Researcher: A glutamate sits in a loop beside a sheet of strands on our target, a MaoC family dehydratase from Hyphomicrobiales. The binder is a nanobody.

Target: MYQVGHEFSKPYVFTAENIRRFAEEAGDDNPYHRDETKAAASRFGGIIASGPHMSAVLMAVCASSMAGKRDGVGLDFNFRFIKAIPAGTSTSLAWTVTGIEPHAGLKGDLVTLDGRIVDEAGKVYVTCQARTVVWPDKAGV

Starting binder: DVQLQASGGGSVQAGGSLRLSCVASQNIYSFAVTGWYRQVPGSQRERVALILAGRIIYAGSVEGRFTISRDNAKNSIYLQMNNLKPEDSAVYYCRANNDREYWGQGTQVTVSS

Predicted structure:
Amino acid sequence: MYQVGHEFSKPYVFTAENIRRFAEEAGDDNPYHRDETKAAASRFGGIIASGPHMSAVLMAVCASSMAGKRDGVGLDFNFRFIKAIPAGTSTSLAWTVTGIEPHAGLKGDLVTLDGRIVDEAGKVYVTCQARTVVWPDKAGV
Amino acid sequence: DVQLQASGGGSVQAGGSLRLSCVASQNIYSFAVTGWYRQVPGSQRERVALILAGRIIYAGSVEGRFTISRDNAKNSIYLQMNNLKPEDSAVYYCRANNDREYWGQGTQVTVSS
């Protein structure tokens, strides 16, 4: 299952509601995530998703790919924020495994992945390069 | 810098087939989006077929007739176009997009009735 070229994804819609809710939970007071009037007057023309929100939902797809199967930890995630995501945008949160090699220090596999947030029009909003370590389960998988 | 070289266009009768190829100068699988667009004079380029994070998306007008594929070892994407119609006549452009987008030079497809 976990091999170079393996891809996994989840559909996700950024709504004004979930953008606001995430900003509140994160303590992010930027009005472009909460205040429709100020956001409409901005260069974005409306509510946009925050960087932390975009990062969190993309990372969660990567973390969930391991849930209940193998132990794993993230080492680093390097995000590039390419375009703002307006409220109402339907996206795909997606990852591709780009490398797997032994990690001697942690005695597991170092798995590298490319992540992205895209839409069906082919627009790219976010890219991410990630490094994780994954350990085999009791069956050696 | 990434270079995309499109080929395989030509003239065919309606009902015929063509296969377009696009070769990238770098790893094609490293782009978040790759695919084909087309343009008739005086119009905007329109999406034909995309490979997007493990999904394939077709324009409704070509679904069932066109097939996009990718060969990572050859750094190439292809568009198999079957049951061609005169309205499929256009310049076809391949595209690769990540944090920056790249376009091939285009290849002309002409379908006569």

How do they meet?

Modeller: All structures and binding effects here are predictions from assessing computer-built interfaces, not measurements. That glutamate, target E120, forms a salt bridge with binder R55. The binder's Y37, R47, R95 and N97 hydrogen-bond to the backbone of the same target loop, while its A32 and V33 rest against target residues including V124 and V118.

Researcher: The first step makes the binder replacements A32->V in CDR1 and D99->Q in CDR3. What happens?

Modeller: Computed binding goes down sharply, so the starting design remains the baseline, our best so far. A32 lay against target R116 and V124, and D99 paired with target R80 and touched I82. The variant cannot be placed reliably. Valine may crowd a tight spot, and glutamine removes a charge, but their effects cannot be separated.

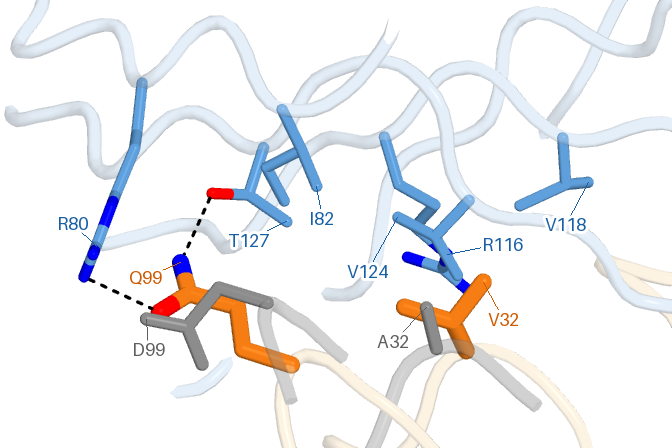
Binder A32->V and D99->Q near target R80, I82, R116 and V124, with old side chains gray, new ones orange and target residues blue. In every panel, a dashed line is a polar contact in that particular model; the description keeps to bonds found in a majority of the models.

Researcher: What about I57->V in CDR2 with N97->L in CDR3?

Modeller: That pair underperforms in silico and is dropped. I57 rested on target E120, while N97 touched target V124 and hydrogen-bonded to the G122 backbone. Leucine's side chain cannot make that bond, a possible cost, though no dependable arrangement emerges to inspect.

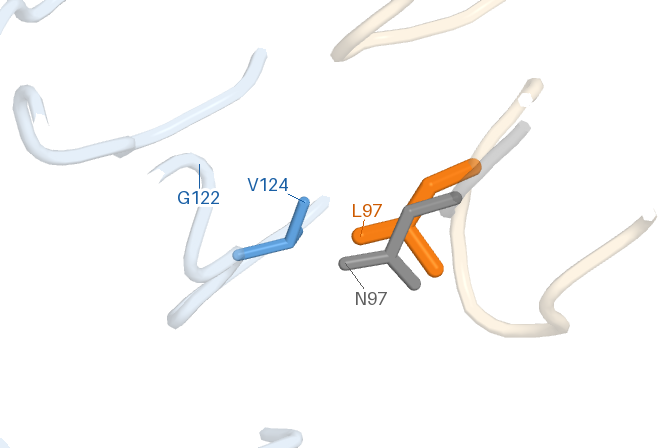
Binder N97->L beside target G122 and V124.

Researcher: And S30->R in CDR1 with I57->A?

Modeller: Computed binding goes up, and both replacements enter the baseline. Serine had no lasting contact, whereas the long, positive arginine reaches target T98 and forms a salt bridge with D114. Alanine still touches target E120, as binder L52 now does, although binder N97 loses its bond to target G122. The new charge pair is a plausible cause, but it is not isolated.

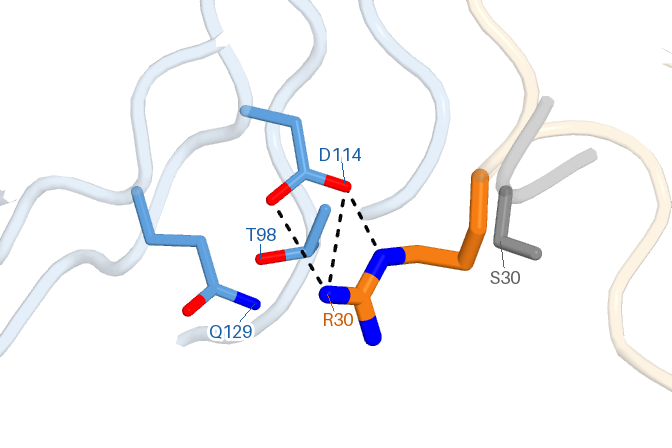
Binder S30->R with target T98, D114 and Q129.

Researcher: How does L50->P in CDR2 fare alongside N97->L?

Modeller: It underperforms heavily in silico, leaving the baseline unchanged. L50 only grazed target E120 through G122, and N97 leaned on target V124. The variant's placement is uncertain. Proline restricts the backbone and removes a hydrogen-bond donor, so it may distort the start of CDR2, though leucine could contribute too.

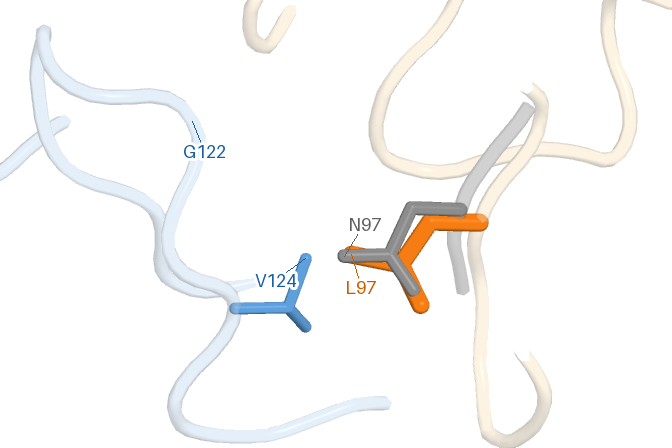
Binder N97->L near target G122 and V124.

Researcher: Suppose we take Y29->L in CDR1 and A53->Y in CDR2.

Modeller: Computed binding goes far down, and neither is kept. Y29 spread over target V4, T96 and T98, while A53 sat just within reach of target E7, S9, A94, T96 and R116. With no trustworthy complex, I can only infer that leucine covers less surface or that tyrosine lacks room where alanine fitted.

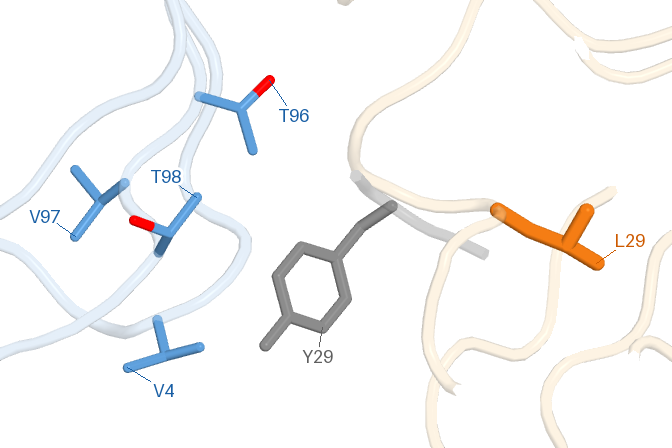
Binder Y29->L, with the variant overlaid on the earlier design's pose, near target V4, T96 and T98.

Researcher: What comes of F31->Y in CDR1 and N98->W in CDR3?

Modeller: The variant underperforms by a wide margin in silico, so the baseline stands. F31 hydrogen-bonded through its backbone to target R116, and N98 brushed target V124 and T127. Both replacements add bulk that may not fit, but the new contacts are too uncertain to tell.

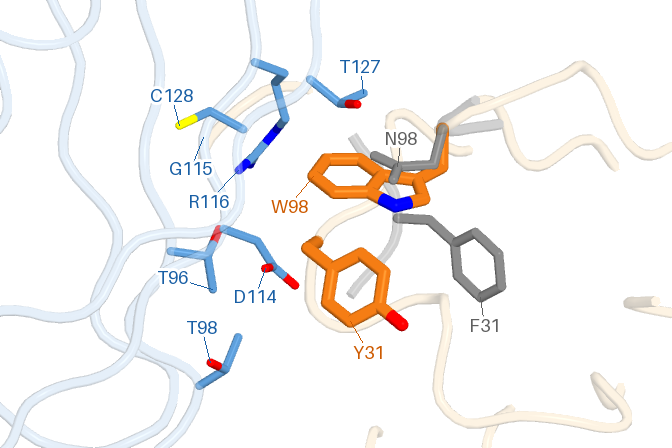
Binder F31->Y and N98->W near target T96, D114, R116 and T127.

Researcher: And F31->L with A57->M?

Modeller: Down goes computed binding, and the pair is set aside. Position 31 loses its backbone bond to target R116. Methionine touches target E120 as alanine did, and binder N97 regains its bond to target G122. Perhaps the phenylalanine ring helps hold the CDR1 backbone in place, since a side chain can support a bond it does not make itself.

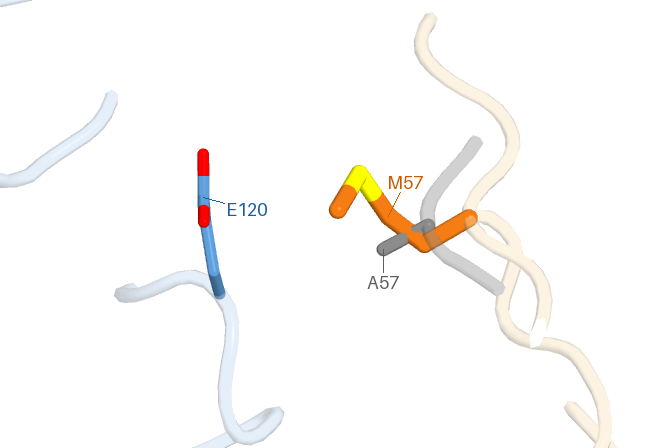
Binder A57->M beside target E120.

Researcher: What do L52->Y in CDR2 and D99->G do?

Modeller: Together they outperform the baseline in silico and are carried forward. Tyrosine keeps leucine's contacts with target V118 and E120 and extends to D119, while the backbone of binder A53 gains a hydrogen bond to target S9. Glycine gives up the salt bridge to target R80 and only skims I82. The broader ring may outweigh that loss, or glycine's flexibility may help the binder settle.

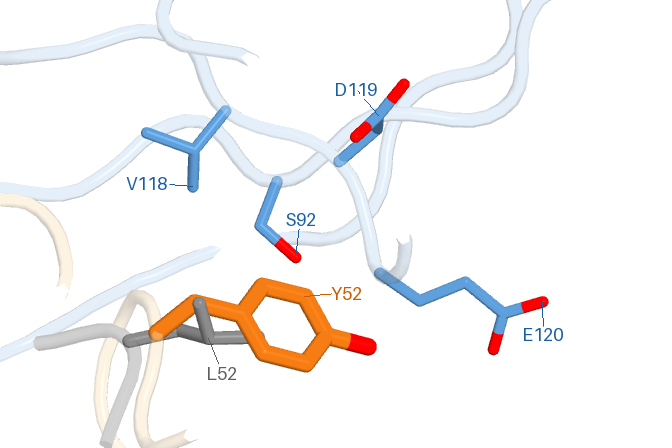
Binder L52->Y with target S92, V118, D119 and E120.

Researcher: How about I56->T in CDR2 and N97->D?

Modeller: Computed binding goes up, making this the baseline. Neither isoleucine nor threonine at 56 has a persistent target contact, and aspartate lies against target V124 just as asparagine did. Both positions become more polar, but the contacts do not explain the gain.

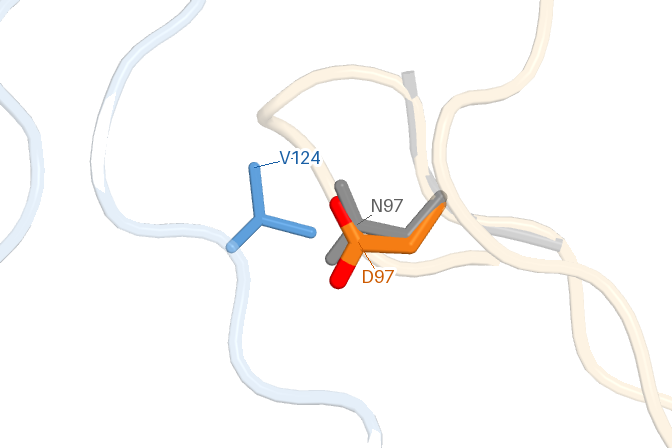
Binder N97->D next to target V124.

Researcher: What follows from Y29->S and Y52->N?

Modeller: This step underperforms greatly in silico and is discarded. Y29 covered target V4, G5, T96 and T98, and Y52 covered target V118 through E120. No convincing bound arrangement remains. Small polar side chains probably cannot supply the surface those rings did, although either replacement might dominate.

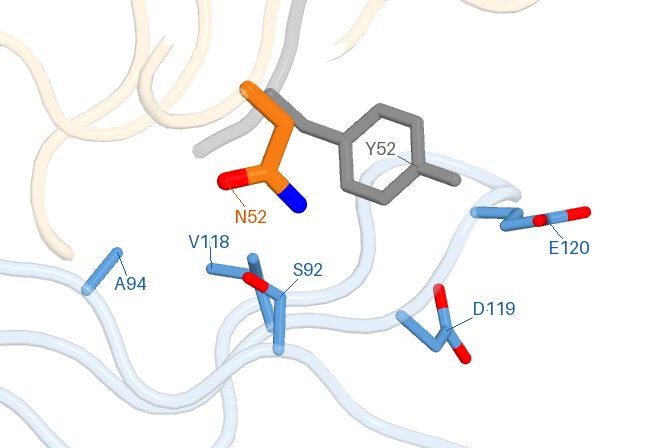
Binder Y52->N near target V118, D119 and E120.

Researcher: And R30->N with R55->Y in CDR2?

Modeller: Computed binding goes down steeply, so the baseline holds. R30 lay on target T98 and paired with D114, but the shorter, neutral asparagine scarcely reaches either. R55 by now only grazed target S92, and tyrosine makes just glancing contact with target S9, P11 and S92. The lost salt bridge seems the likelier cause.

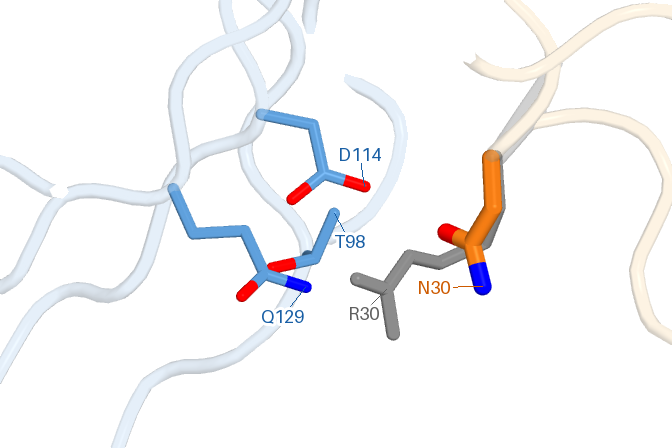
Binder R30->N with target T98, D114 and Q129.

Researcher: What if the replacements are R30->K and V33->L, both in CDR1?

Modeller: They underperform markedly in silico, and neither stays. Lysine retains the charge and the contact with target T98, yet misses the salt bridge to D114. Valine touched target V118 and G122, whereas leucine shifts to G122 and V124. Arginine's reach and forked tip may matter beyond charge, and so may valine's compact fit.

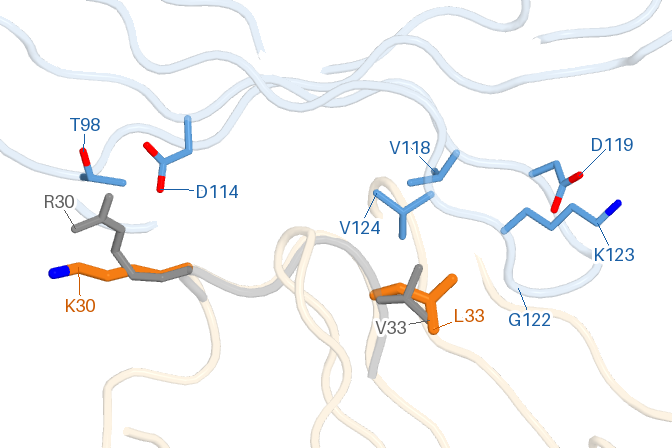
Binder R30->K and V33->L near target T98, D114, V118, G122 and V124.

Researcher: How do the CDR2 neighbours G54->Y and R55->F fare?

Modeller: Computed binding goes a long way down, and the baseline is retained. Glycine's backbone bonded to target E7. Tyrosine bonds to the E7 backbone and lies along target E7, F8 and S9, while phenylalanine presses on target S92 and E120. Binder Y52 and A53 gain contacts too. However, binder V33 leaves target V118 and G122, and binder R47 loses the target E120 backbone. The added rings may lever the binder away from contacts worth more than those gained.

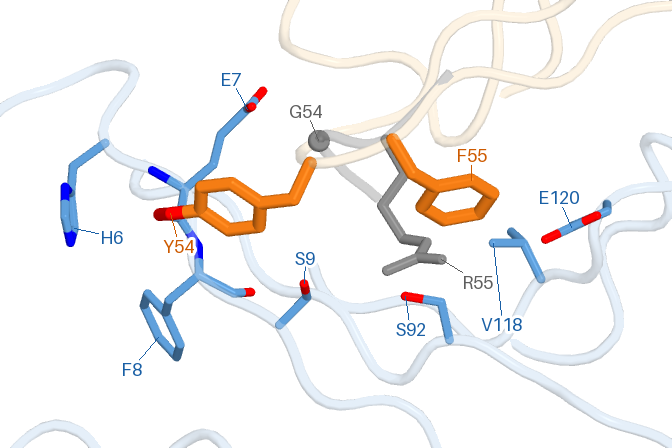
Binder G54->Y and R55->F with target E7, F8, S9, S92 and E120.

Researcher: What about Y52->L with R55->V?

Modeller: In silico it underperforms, so it is not adopted. Leucine keeps target E120 but loses V118 and D119, and valine lacks even arginine's light touch on target S92. Binder R47 also loses its bond to the target E120 backbone. This fits a useful role for tyrosine at 52, without isolating it.

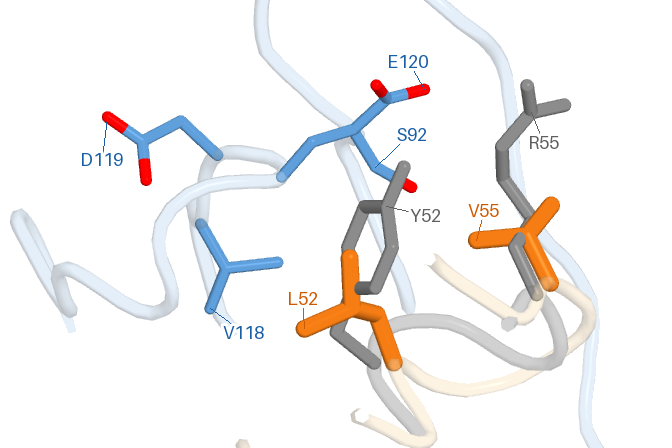
Binder Y52->L and R55->V near target S92, V118, D119 and E120.

Researcher: And R30->F with V33->I?

Modeller: Computed binding goes down severely, and the baseline stays. The variant has no reliable placement. Phenylalanine cannot reproduce arginine's salt bridge with target D114, and isoleucine may be too large where valine met target V118 and G122.

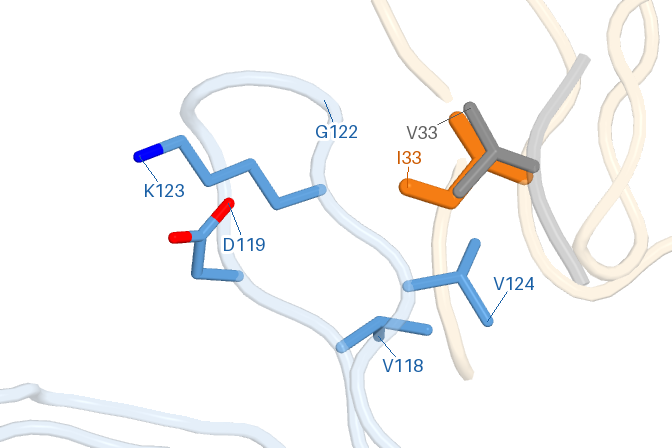
Binder V33->I beside target V118, G122 and V124.

Researcher: What happens with L50->N and A53->L?

Modeller: The pair underperforms substantially in silico and is left out. Asparagine turns a faint contact into a hydrogen bond with the target E120 backbone. Position 53, however, trades its backbone bond to target S9 for contact with A94, and binder G54 loses its bond to target E7. The larger side chain at 53 may push CDR2 off that strand.

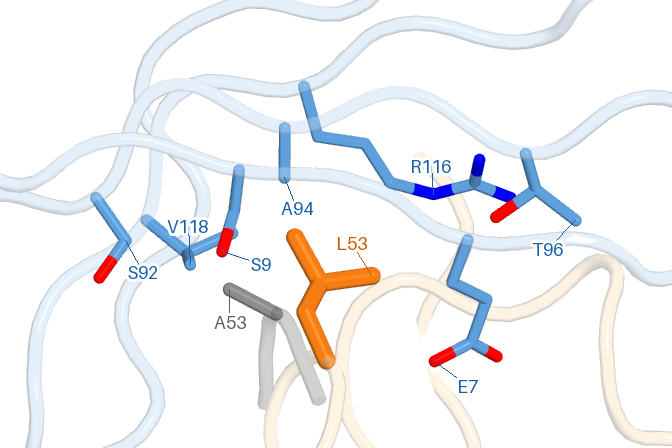
Binder A53->L with target E7, S9 and A94.

Researcher: Which design comes out best overall?

Modeller: The one carrying S30->R, L52->Y, I56->T, I57->A, N97->D and D99->G. It far outperforms the start in silico, and its interface is predicted with confidence.

Final binder: DVQLQASGGGSVQAGGSLRLSCVASQNIYRFAVTGWYRQVPGSQRERVALIYAGRTAYAGSVEGRFTISRDNAKNSIYLQMNNLKPEDSAVYYCRADNGREYWGQGTQVTVSS

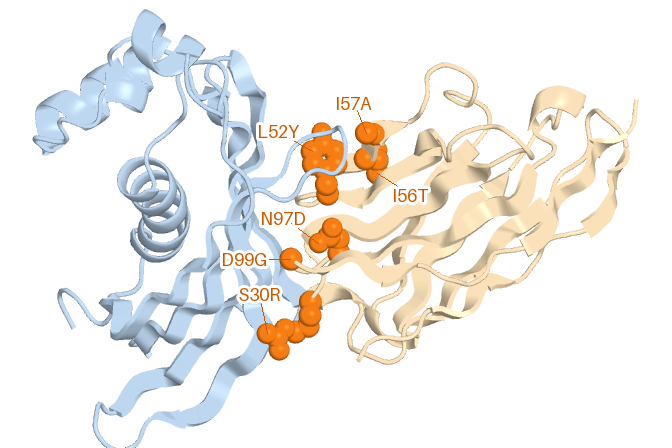
The whole final complex, with the target pale blue, the binder pale orange and side chains that differ from the start as orange spheres.

Researcher: So what does this target want from a binder?

Modeller: The predictions favor broad rings at binder positions 29 and 52, with one tyrosine over target V4, G5, T96 and T98 and the other over V118 through E120. They favor arginine at 30 to reach target D114. Compact side chains suit the close approaches, where binder A32 and V33 meet target R116, V118, G122 and V124, and binder A53 and G54 offer their backbones to target S9 and E7.

Binder R47 and R95 hold the target loop backbone at E120 and G122, binder R70 pairs with target E7, and binder D97 rests on target V124. The salt bridge to target R80 appears dispensable in this combination.

Because replacements came in pairs, individual preferences remain inferences. Still, the predictions argue against enlarging binder positions 32, 33, 53 or 54, shrinking the tyrosines at 29 and 52, replacing R30 or F31, or putting proline at 50 or leucine at 97.